Reading a nanobody interface on the ribosomal protein bS6, one mutant at a time

Target, small ribosomal subunit protein bS6 from Chloroflexota (possibly one domain of it): MRNYELTVILTPTIAEEDIPQAMQKLQELVTKNGGTITDTQHWGRRRLSYPIEHHTEGNYVTMKLGLEPEKARDLETSLNIAEEYLRYLLLKVSD
Starting nanobody (VHH): QVQLVESGGGLVQPGRSLRLSCAASGYISINADMAWYRQAPGKQRELVASILSGDRTDYADSVKGRFTISRDNGKNTVYLQMNSLKPEDTAVYYCNVPLGNYWGQGTQVTVSS

Modelled complex:
């Protein structure tokens, strides 16, 4: 079990009132792939540094989680196929 | 912890070429969006080139046709091939992962006679 940080940009097509449910779905996806979540923060709708799929904004969510290294690729695969996530960045952090 | 390490900078004459490399140390998502920026003395840092998921590339107008960004398939090592270098290309070149706002320490490129 190692410490990871996950950043996800939620598609702006998700209405503001639906963000809590979208975050819950993201958390469930993480735990289903073996992650143990220690912190979740929603940074709000932010302008992107560059357009992604013609969107110029998105909702930033960051999570701190424990994950076995051999599960990291599985988590990425699950994130890649969901249409709600414009982008993600998963990285290992120092213990 | 992820660190970005640039290499390949140096002093070259106008018209010559350099190839910059950026390697991520530690675990980072495969095919993360990555970019090259540069900052000349007294100037603001400017985007030079980006490579996004799906290998979509984009370039600043000042370098189009001369610079090429690429990466190793399935790896988070990116390259910047810089051809036909001009004195105005003199700058510190930085590798960046925009989503996490990660920056390397930079590599100096100097184009001078």

The structures and the binding effects here are all computed, not measured, and could be wrong.

The site on bS6 is a mostly greasy strand surface, with Ile9, Leu89 and Leu91 among its residues and Tyr60 and Tyr88 adding aromatic rings. Around it lie a helix carrying Arg73, Glu76 and Asn80, a loop with Leu48 and Tyr50, and the positive charge of Arg87. In the starting model, the nanobody's CDR1 runs along the strand residues Tyr88 to Lys92, with Tyr27 reaching the helix and Asp33 forming a salt bridge with target Arg87. CDR3 puts Leu99 into the greasy patch. This start is the first baseline, and each mutant is compared with the best design so far.

1. I30R changes a CDR1 residue whose only listed contact is a hydrogen bond from its backbone to target Glu76. The modelled interaction stays about the same, so the baseline is kept. Arg30 keeps that backbone bond and lies along target Arg73. Two positive charges side by side should repel, which may cancel whatever the extra contact brings.

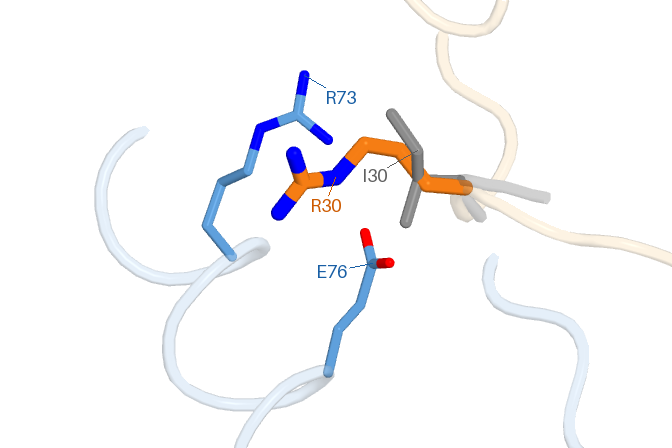
I30R, with the old side chain in gray, the new one in orange and target residues Arg73 and Glu76 in blue. The close-ups each come from a single predicted structure, whose polar contacts are dashed; the discussion ignores those that don't recur across predictions.

2. S29H + I30V alters two CDR1 neighbours. Ser29 touches target Tyr88 and Leu89 and hydrogen-bonds to Leu90 through both side chain and backbone; Ile30 has its backbone bond to Glu76. The modelled interaction gets much weaker, and the baseline stands. The model finds no dependable placement for this mutant, so there are no new contacts to interpret. Histidine is bulkier than serine and may not fit, but the pair can't be separated.

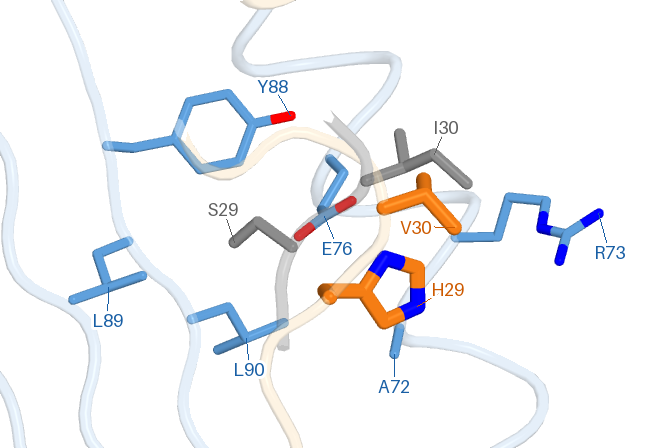
S29H + I30V, near target residues Ala72, Arg73, Glu76, Tyr88, Leu89 and Leu90.

3. A32K swaps a small CDR1 residue that only grazes target Leu89 for a long, charged one. On this baseline the predicted binding becomes far weaker, and the mutation is dropped. Again the pose is unreliable. A plausible reason is that a positive charge gains little beside a leucine.

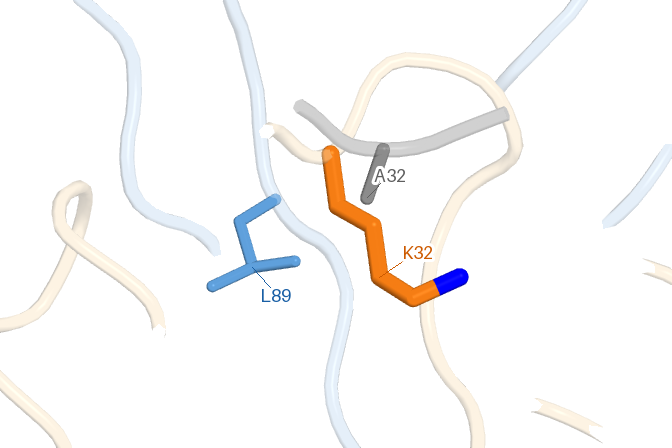
A32K, near target residue Leu89.

4. S29G + Y102F trims CDR1 and CDR3 together. Ser29 has the contacts described above; Tyr102 hydrogen-bonds to target Glu5 and packs against Leu89 and Leu91. The modelled interaction gets weaker, so the baseline doesn't change. Gly29 keeps only the backbone bond to Leu90, and Phe102 touches only Leu91. Both mutations remove a hydroxyl that was hydrogen-bonding, which probably costs something, though the shares are unknown.

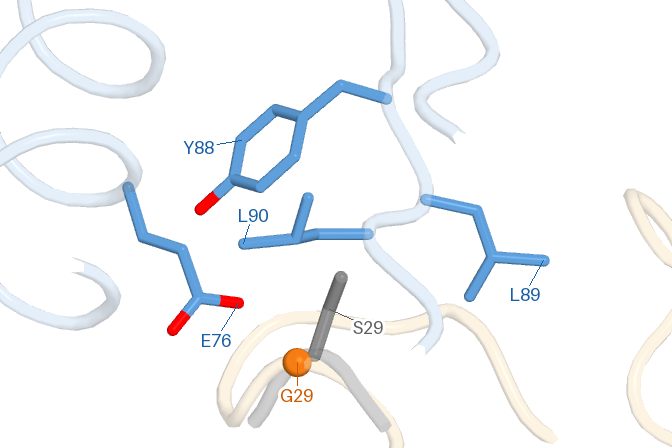
S29G from this double mutant, near target residues Glu76, Tyr88, Leu89 and Leu90.

5. G100F puts a large aromatic side chain in CDR3, where glycine just grazes target Leu89. The modelled interaction gets much stronger, and this mutant becomes the baseline. Phe100 now packs against Thr7, Ile9, Tyr60, Arg87, Tyr88 and Leu89, while neighbouring Leu99 shifts onto Leu48. The likely reason is simple: a greasy ring covers a greasy patch that glycine left open.

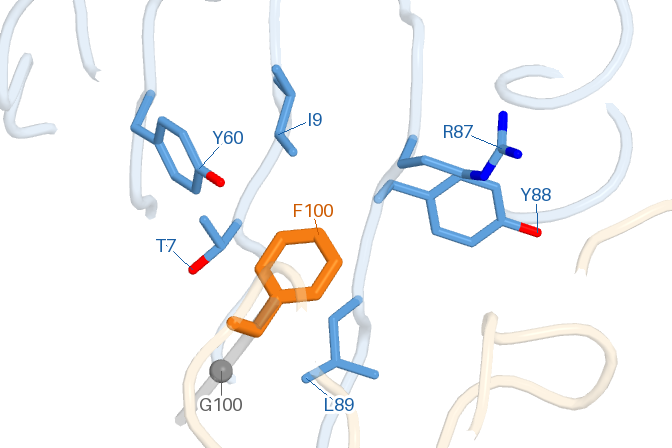
G100F, near target residues Thr7, Ile9, Tyr60, Arg87, Tyr88 and Leu89.

6. L99F enlarges the CDR3 residue beside Phe100. In the new baseline, Leu99 packs against target Ile9, Leu48, Tyr50, Ile52 and Arg87, with a backbone hydrogen bond to Tyr60. Here the predicted binding weakens, and Leu99 stays. Phe99 keeps all of those contacts and adds Ser49, but Asp33 no longer packs against Tyr50 and Val2 leaves Lys92. The bulkier ring may be disturbing its surroundings.

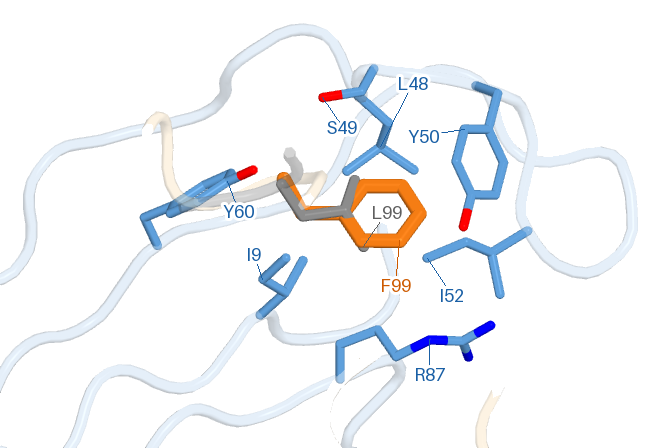
L99F, near target residues Ile9, Leu48, Ser49, Tyr50, Ile52, Tyr60 and Arg87.

7. I30R + L99F repeats that CDR3 mutation with the CDR1 arginine added. Ile30 still offers just its backbone bond to Glu76, and Leu99 its greasy contacts. The modelled interaction again gets weaker than the baseline, which is retained. Arg30 packs against like-charged Arg73 but loses the backbone bond to Glu76, while Phe99 behaves as before. Arg30 evidently doesn't make up for the cost of Phe99.

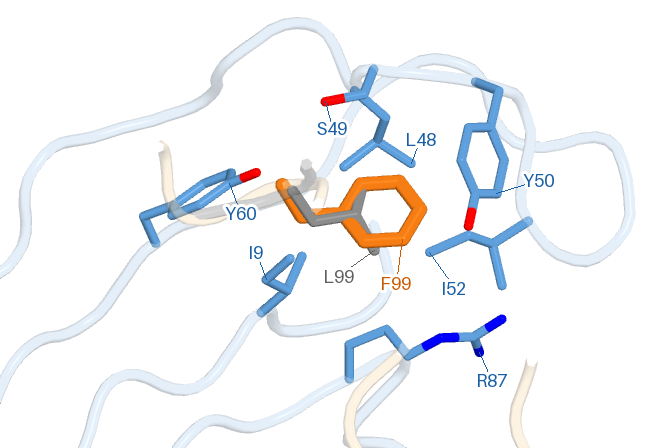
L99F from the mutant that also carries I30R, near target residues Ile9, Leu48, Ser49, Tyr50, Ile52, Tyr60 and Arg87.

8. I30R + A32K places two positive charges in CDR1, replacing Ile30 with its backbone bond and Ala32 with its faint touch on Leu89. The modelled interaction gets stronger, and both mutations enter the baseline. Arg30 packs against Arg73 and keeps the backbone bond to Glu76; Lys32 still only grazes Leu89. Ser29 now also touches Glu76. Nearby Glu76 may favor the added positive charge, but the contacts don't settle it, nor which mutation matters.

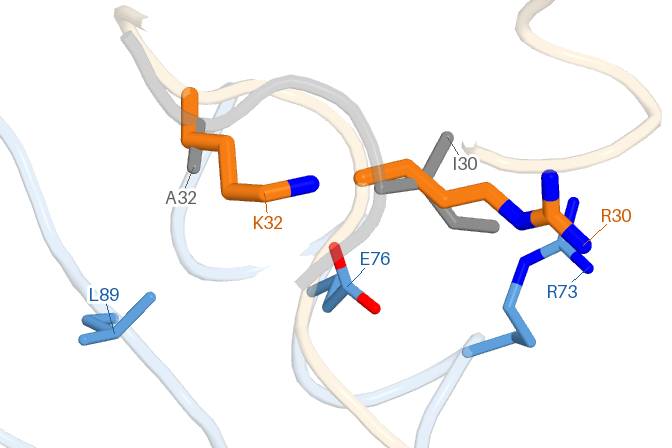
I30R + A32K, near target residues Arg73, Glu76 and Leu89.

9. I28D + S29Y changes two more CDR1 residues. Ile28 packs against target Leu89; Ser29 touches Glu76, Tyr88 and Leu90 and keeps its two hydrogen bonds to Leu90. The predicted binding drops sharply, so the baseline holds. Asp28 ends up near Glu76, negative beside negative, and Tyr29 has no lasting contact. Tyr27 also leaves Tyr4 and Ala72. Lost greasy contact and charge repulsion probably both hurt.

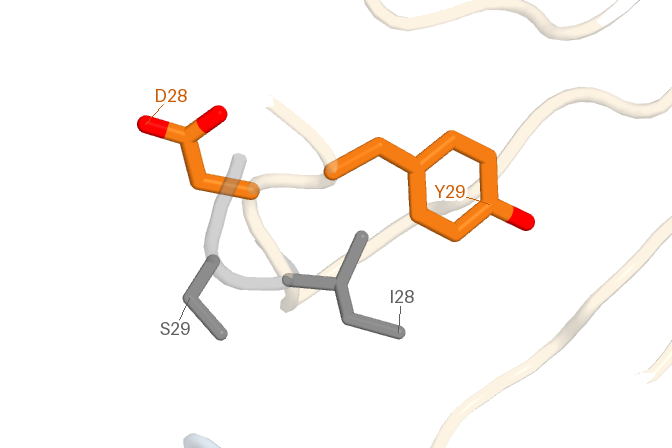
I28D + S29Y, with the old binder laid onto the new pose; no target residue is close enough to be drawn.

10. Y27N + F100W hits CDR1 and CDR3 at once. Tyr27 packs against target Tyr4, Ala72, Arg73 and Leu90, hydrogen-bonds to Glu76 and pairs its backbone with Lys92; Phe100 fills the greasy patch. The modelled interaction becomes much weaker, and neither mutation is kept. No trustworthy pose emerges. Asparagine is too small and polar to replace tyrosine's packing, a likely part of the loss.

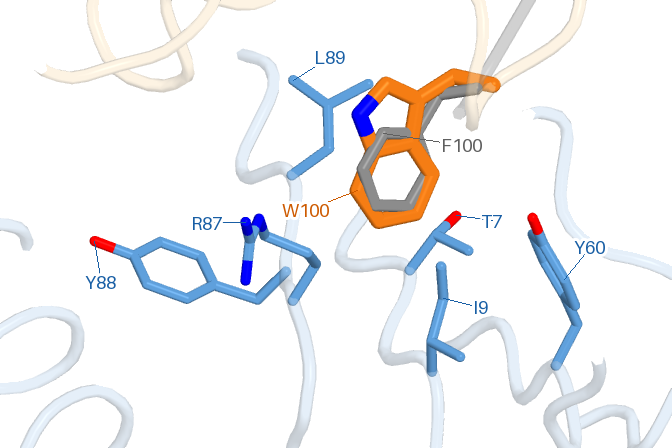
F100W from this double mutant, near target residues Thr7, Ile9, Tyr60, Arg87, Tyr88 and Leu89.

11. N31G + K32P removes two CDR1 side chains: Asn31, which hydrogen-bonds to target Asn80, and Lys32, which grazes Leu89. The modelled interaction is essentially unchanged, and the baseline stays put. Gly31 makes no lasting contact and Pro32 still grazes Leu89, while Ile28 gains Leu91. The Asn31 bond may therefore be worth little, though one mutation could be masking the other.

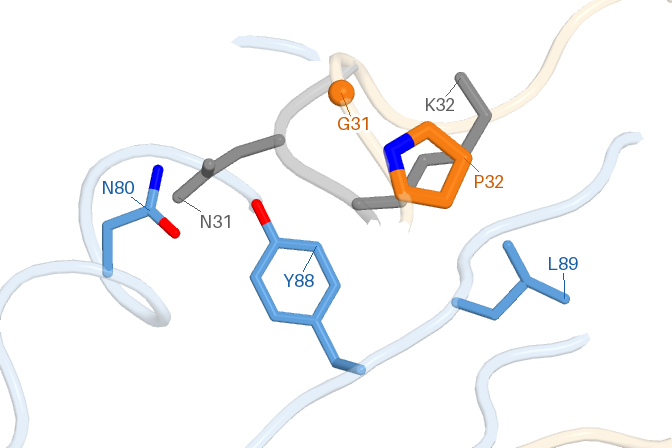
N31G + K32P, near target residues Asn80, Tyr88 and Leu89.

12. D33Q + F100V affects the salt bridge from CDR1 Asp33 to target Arg87, along with its hydrogen bond to Tyr50, and the aromatic ring in CDR3. A much weaker modelled interaction follows, leaving the baseline in place. The pose can't be trusted. Glutamine has no charge to pair with arginine, and valine is smaller than phenylalanine, so either could contribute.

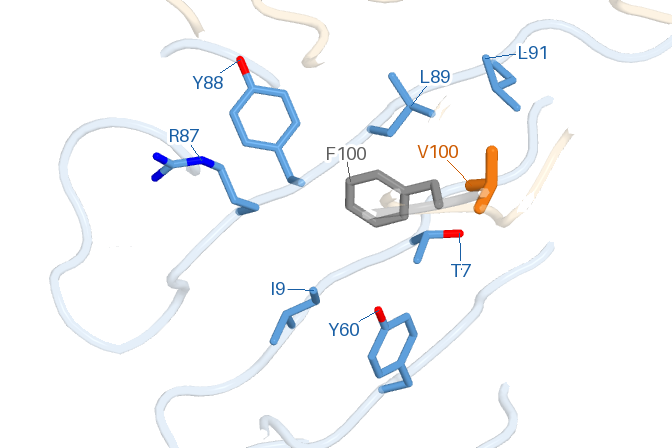
F100V from this double mutant, near target residues Thr7, Ile9, Tyr60, Arg87, Tyr88, Leu89 and Leu91.

13. N31Y enlarges the CDR1 residue that hydrogen-bonds to target Asn80. The modelled interaction gets far weaker, and Asn31 remains. Tyr31 packs against Tyr88 instead, while Asp33 and Leu99 both lose packing on Arg87 and Ser29 leaves Glu76. Since removing this side chain along with Lys32 did little, the problem is more likely tyrosine's bulk than the lost bond.

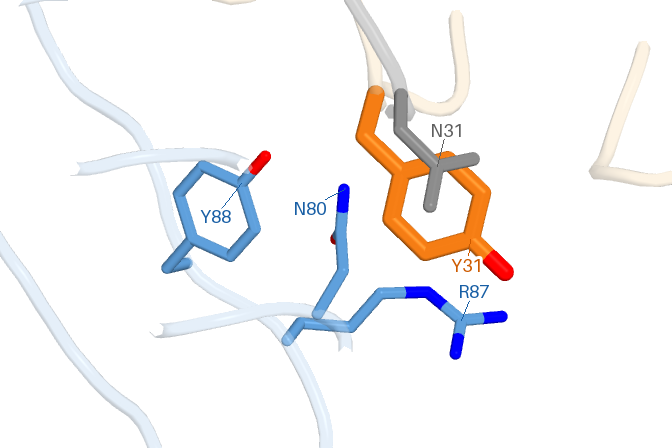
N31Y, near target residues Asn80, Arg87 and Tyr88.

14. S53K + P98R adds positive charge in CDR2 and CDR3. Ser53 only grazes target Arg87; Pro98 packs against Tyr50. The modelled interaction gets stronger, and this double mutant becomes the baseline. Lys53 packs along Arg87 despite the like charge, and Arg98 keeps the Tyr50 contact. Longer side chains may offer more surface, but the contacts don't really explain the gain or divide it between the two.

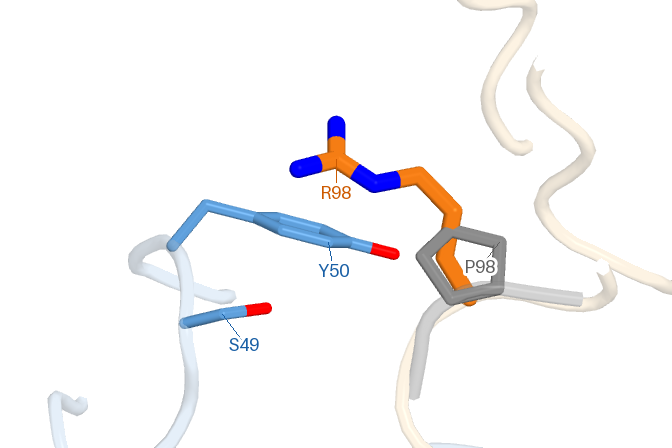
P98R from this double mutant, near target residues Ser49 and Tyr50.

15. I28L + F100L tests leucine in CDR1 and CDR3. Ile28 packs against target Leu89, and Phe100 now against Thr7, Ile9, Arg87, Tyr88 and Leu89. Predicted binding falls a long way, so the baseline is unchanged. Leu28 actually gains Leu91, but Leu100 loses Arg87 and Tyr88. The missing aromatic ring is the likelier cause.

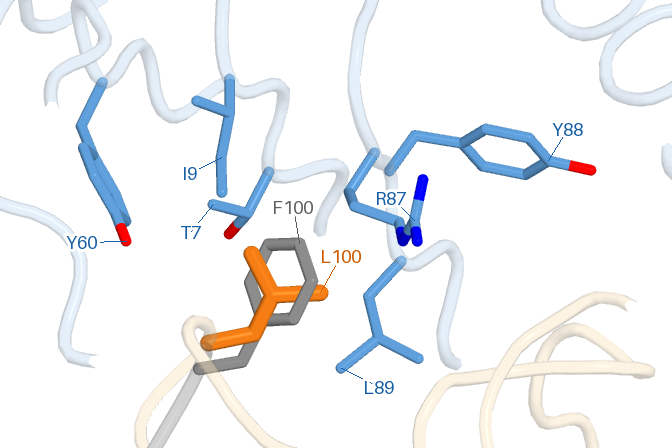
F100L from this double mutant, near target residues Thr7, Ile9, Tyr60, Arg87, Tyr88 and Leu89.

16. R98A + F100Y shortens one CDR3 residue, which packs against target Tyr50, and adds a hydroxyl to the other, the ring in the greasy patch. The modelled interaction gets weaker, and both mutations are set aside. Ala98 still touches Tyr50; Tyr100 hydrogen-bonds to the backbone of Tyr88 but loses Arg87. Burying a polar hydroxyl among greasy residues may cost more than that bond returns.

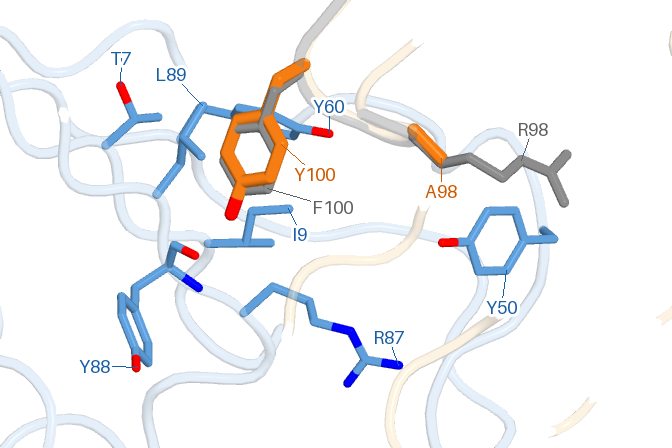
R98A + F100Y, near target residues Thr7, Ile9, Tyr50, Tyr60, Arg87, Tyr88 and Leu89.

17. K53N + F100P replaces the CDR2 lysine lying along target Arg87 and the CDR3 ring. This pair leaves the modelled interaction much weaker, and the baseline survives. No reliable pose is available. Proline is smaller than phenylalanine and has no aromatic ring, so it probably can't cover the same patch; the part played by Asn53 is unclear.

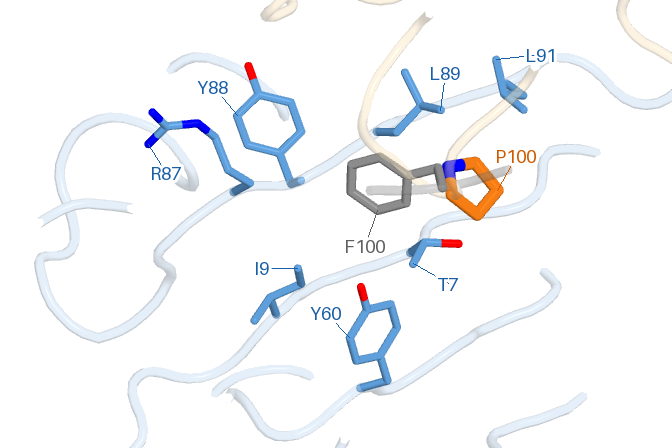
F100P from this double mutant, near target residues Thr7, Ile9, Tyr60, Arg87, Tyr88, Leu89 and Leu91.

18. F100G takes the CDR3 ring away with nothing else changed. The modelled interaction gets much weaker, so Phe100 stays. Gly100 only grazes target Leu89, and although Leu99 picks up Arg87 and Tyr88, that doesn't compensate. With a single mutation, the loss can be assigned to this position, most likely to the uncovered greasy surface.

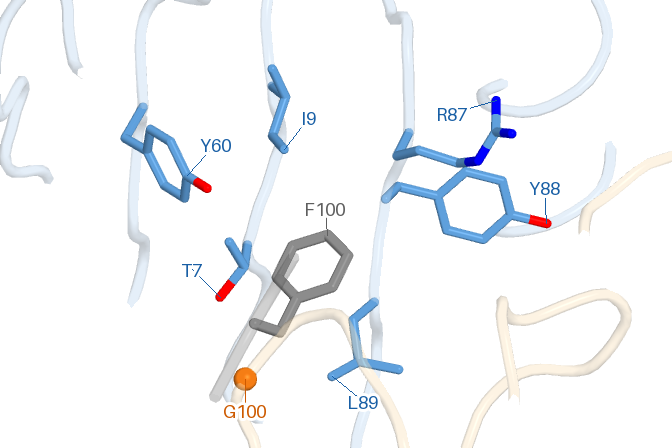
F100G, near target residues Thr7, Ile9, Tyr60, Arg87, Tyr88 and Leu89.

19. F100W, also alone, exchanges that ring for a larger one. Predicted binding is weaker, though less drastically than with glycine, and the baseline keeps Phe100. Trp100 touches the same target residues, but Leu99 loses its backbone bond to Tyr60 and Val2 leaves Lys92. Tryptophan's extra size may be pushing its neighbours aside.

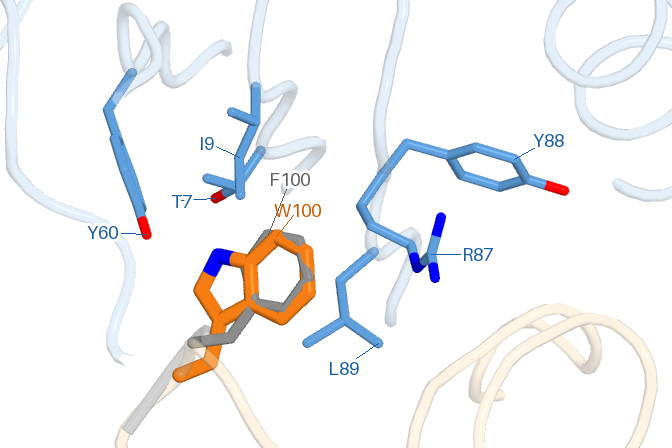
F100W, near target residues Thr7, Ile9, Tyr60, Arg87, Tyr88 and Leu89.

The overall best is the mutant from paragraph 14, which carries I30R + A32K + S53K + P98R + G100F and has a much stronger modelled interaction than the start.

Best design: QVQLVESGGGLVQPGRSLRLSCAASGYISRNKDMAWYRQAPGKQRELVASILKGDRTDYADSVKGRFTISRDNGKNTVYLQMNSLKPEDTAVYYCNVRLFNYWGQGTQVTVSS

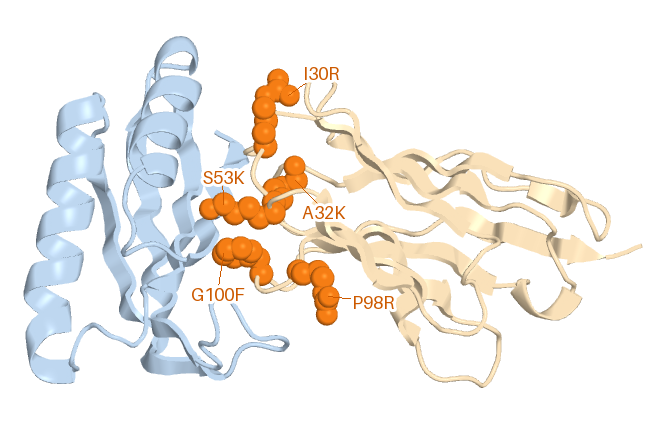
The whole complex, with the target in pale blue, the binder in pale orange and the side chains that differ from the start as orange spheres.

What does this target want from a binder? Above all, the predictions favor a phenylalanine at position 100, over Thr7, Ile9, Tyr88 and Leu89. Glycine and tryptophan are each weaker on their own; tyrosine, leucine, valine and proline appear only in weaker pairs. Next to it, leucine at 99 is favored over phenylalanine.

In CDR1, the predictions favor keeping Tyr27, Ile28, Ser29 and Asp33, which supply packing, hydrogen bonds and a salt bridge to Arg87. Every mutant changing them does worse, but always with a second mutation, so their individual worth is uncertain. Position 31 seems to tolerate a small residue but not tyrosine.

Positive side chains at 30, 32, 53 and 98 are part of the best design, yet they came in pairs. I30R alone is neutral and A32K alone is harmful on the starting design, so their value seems to depend on context. What to avoid is clearer: leaving the greasy patch uncovered, crowding it with oversized rings, or placing negative charge near Glu76.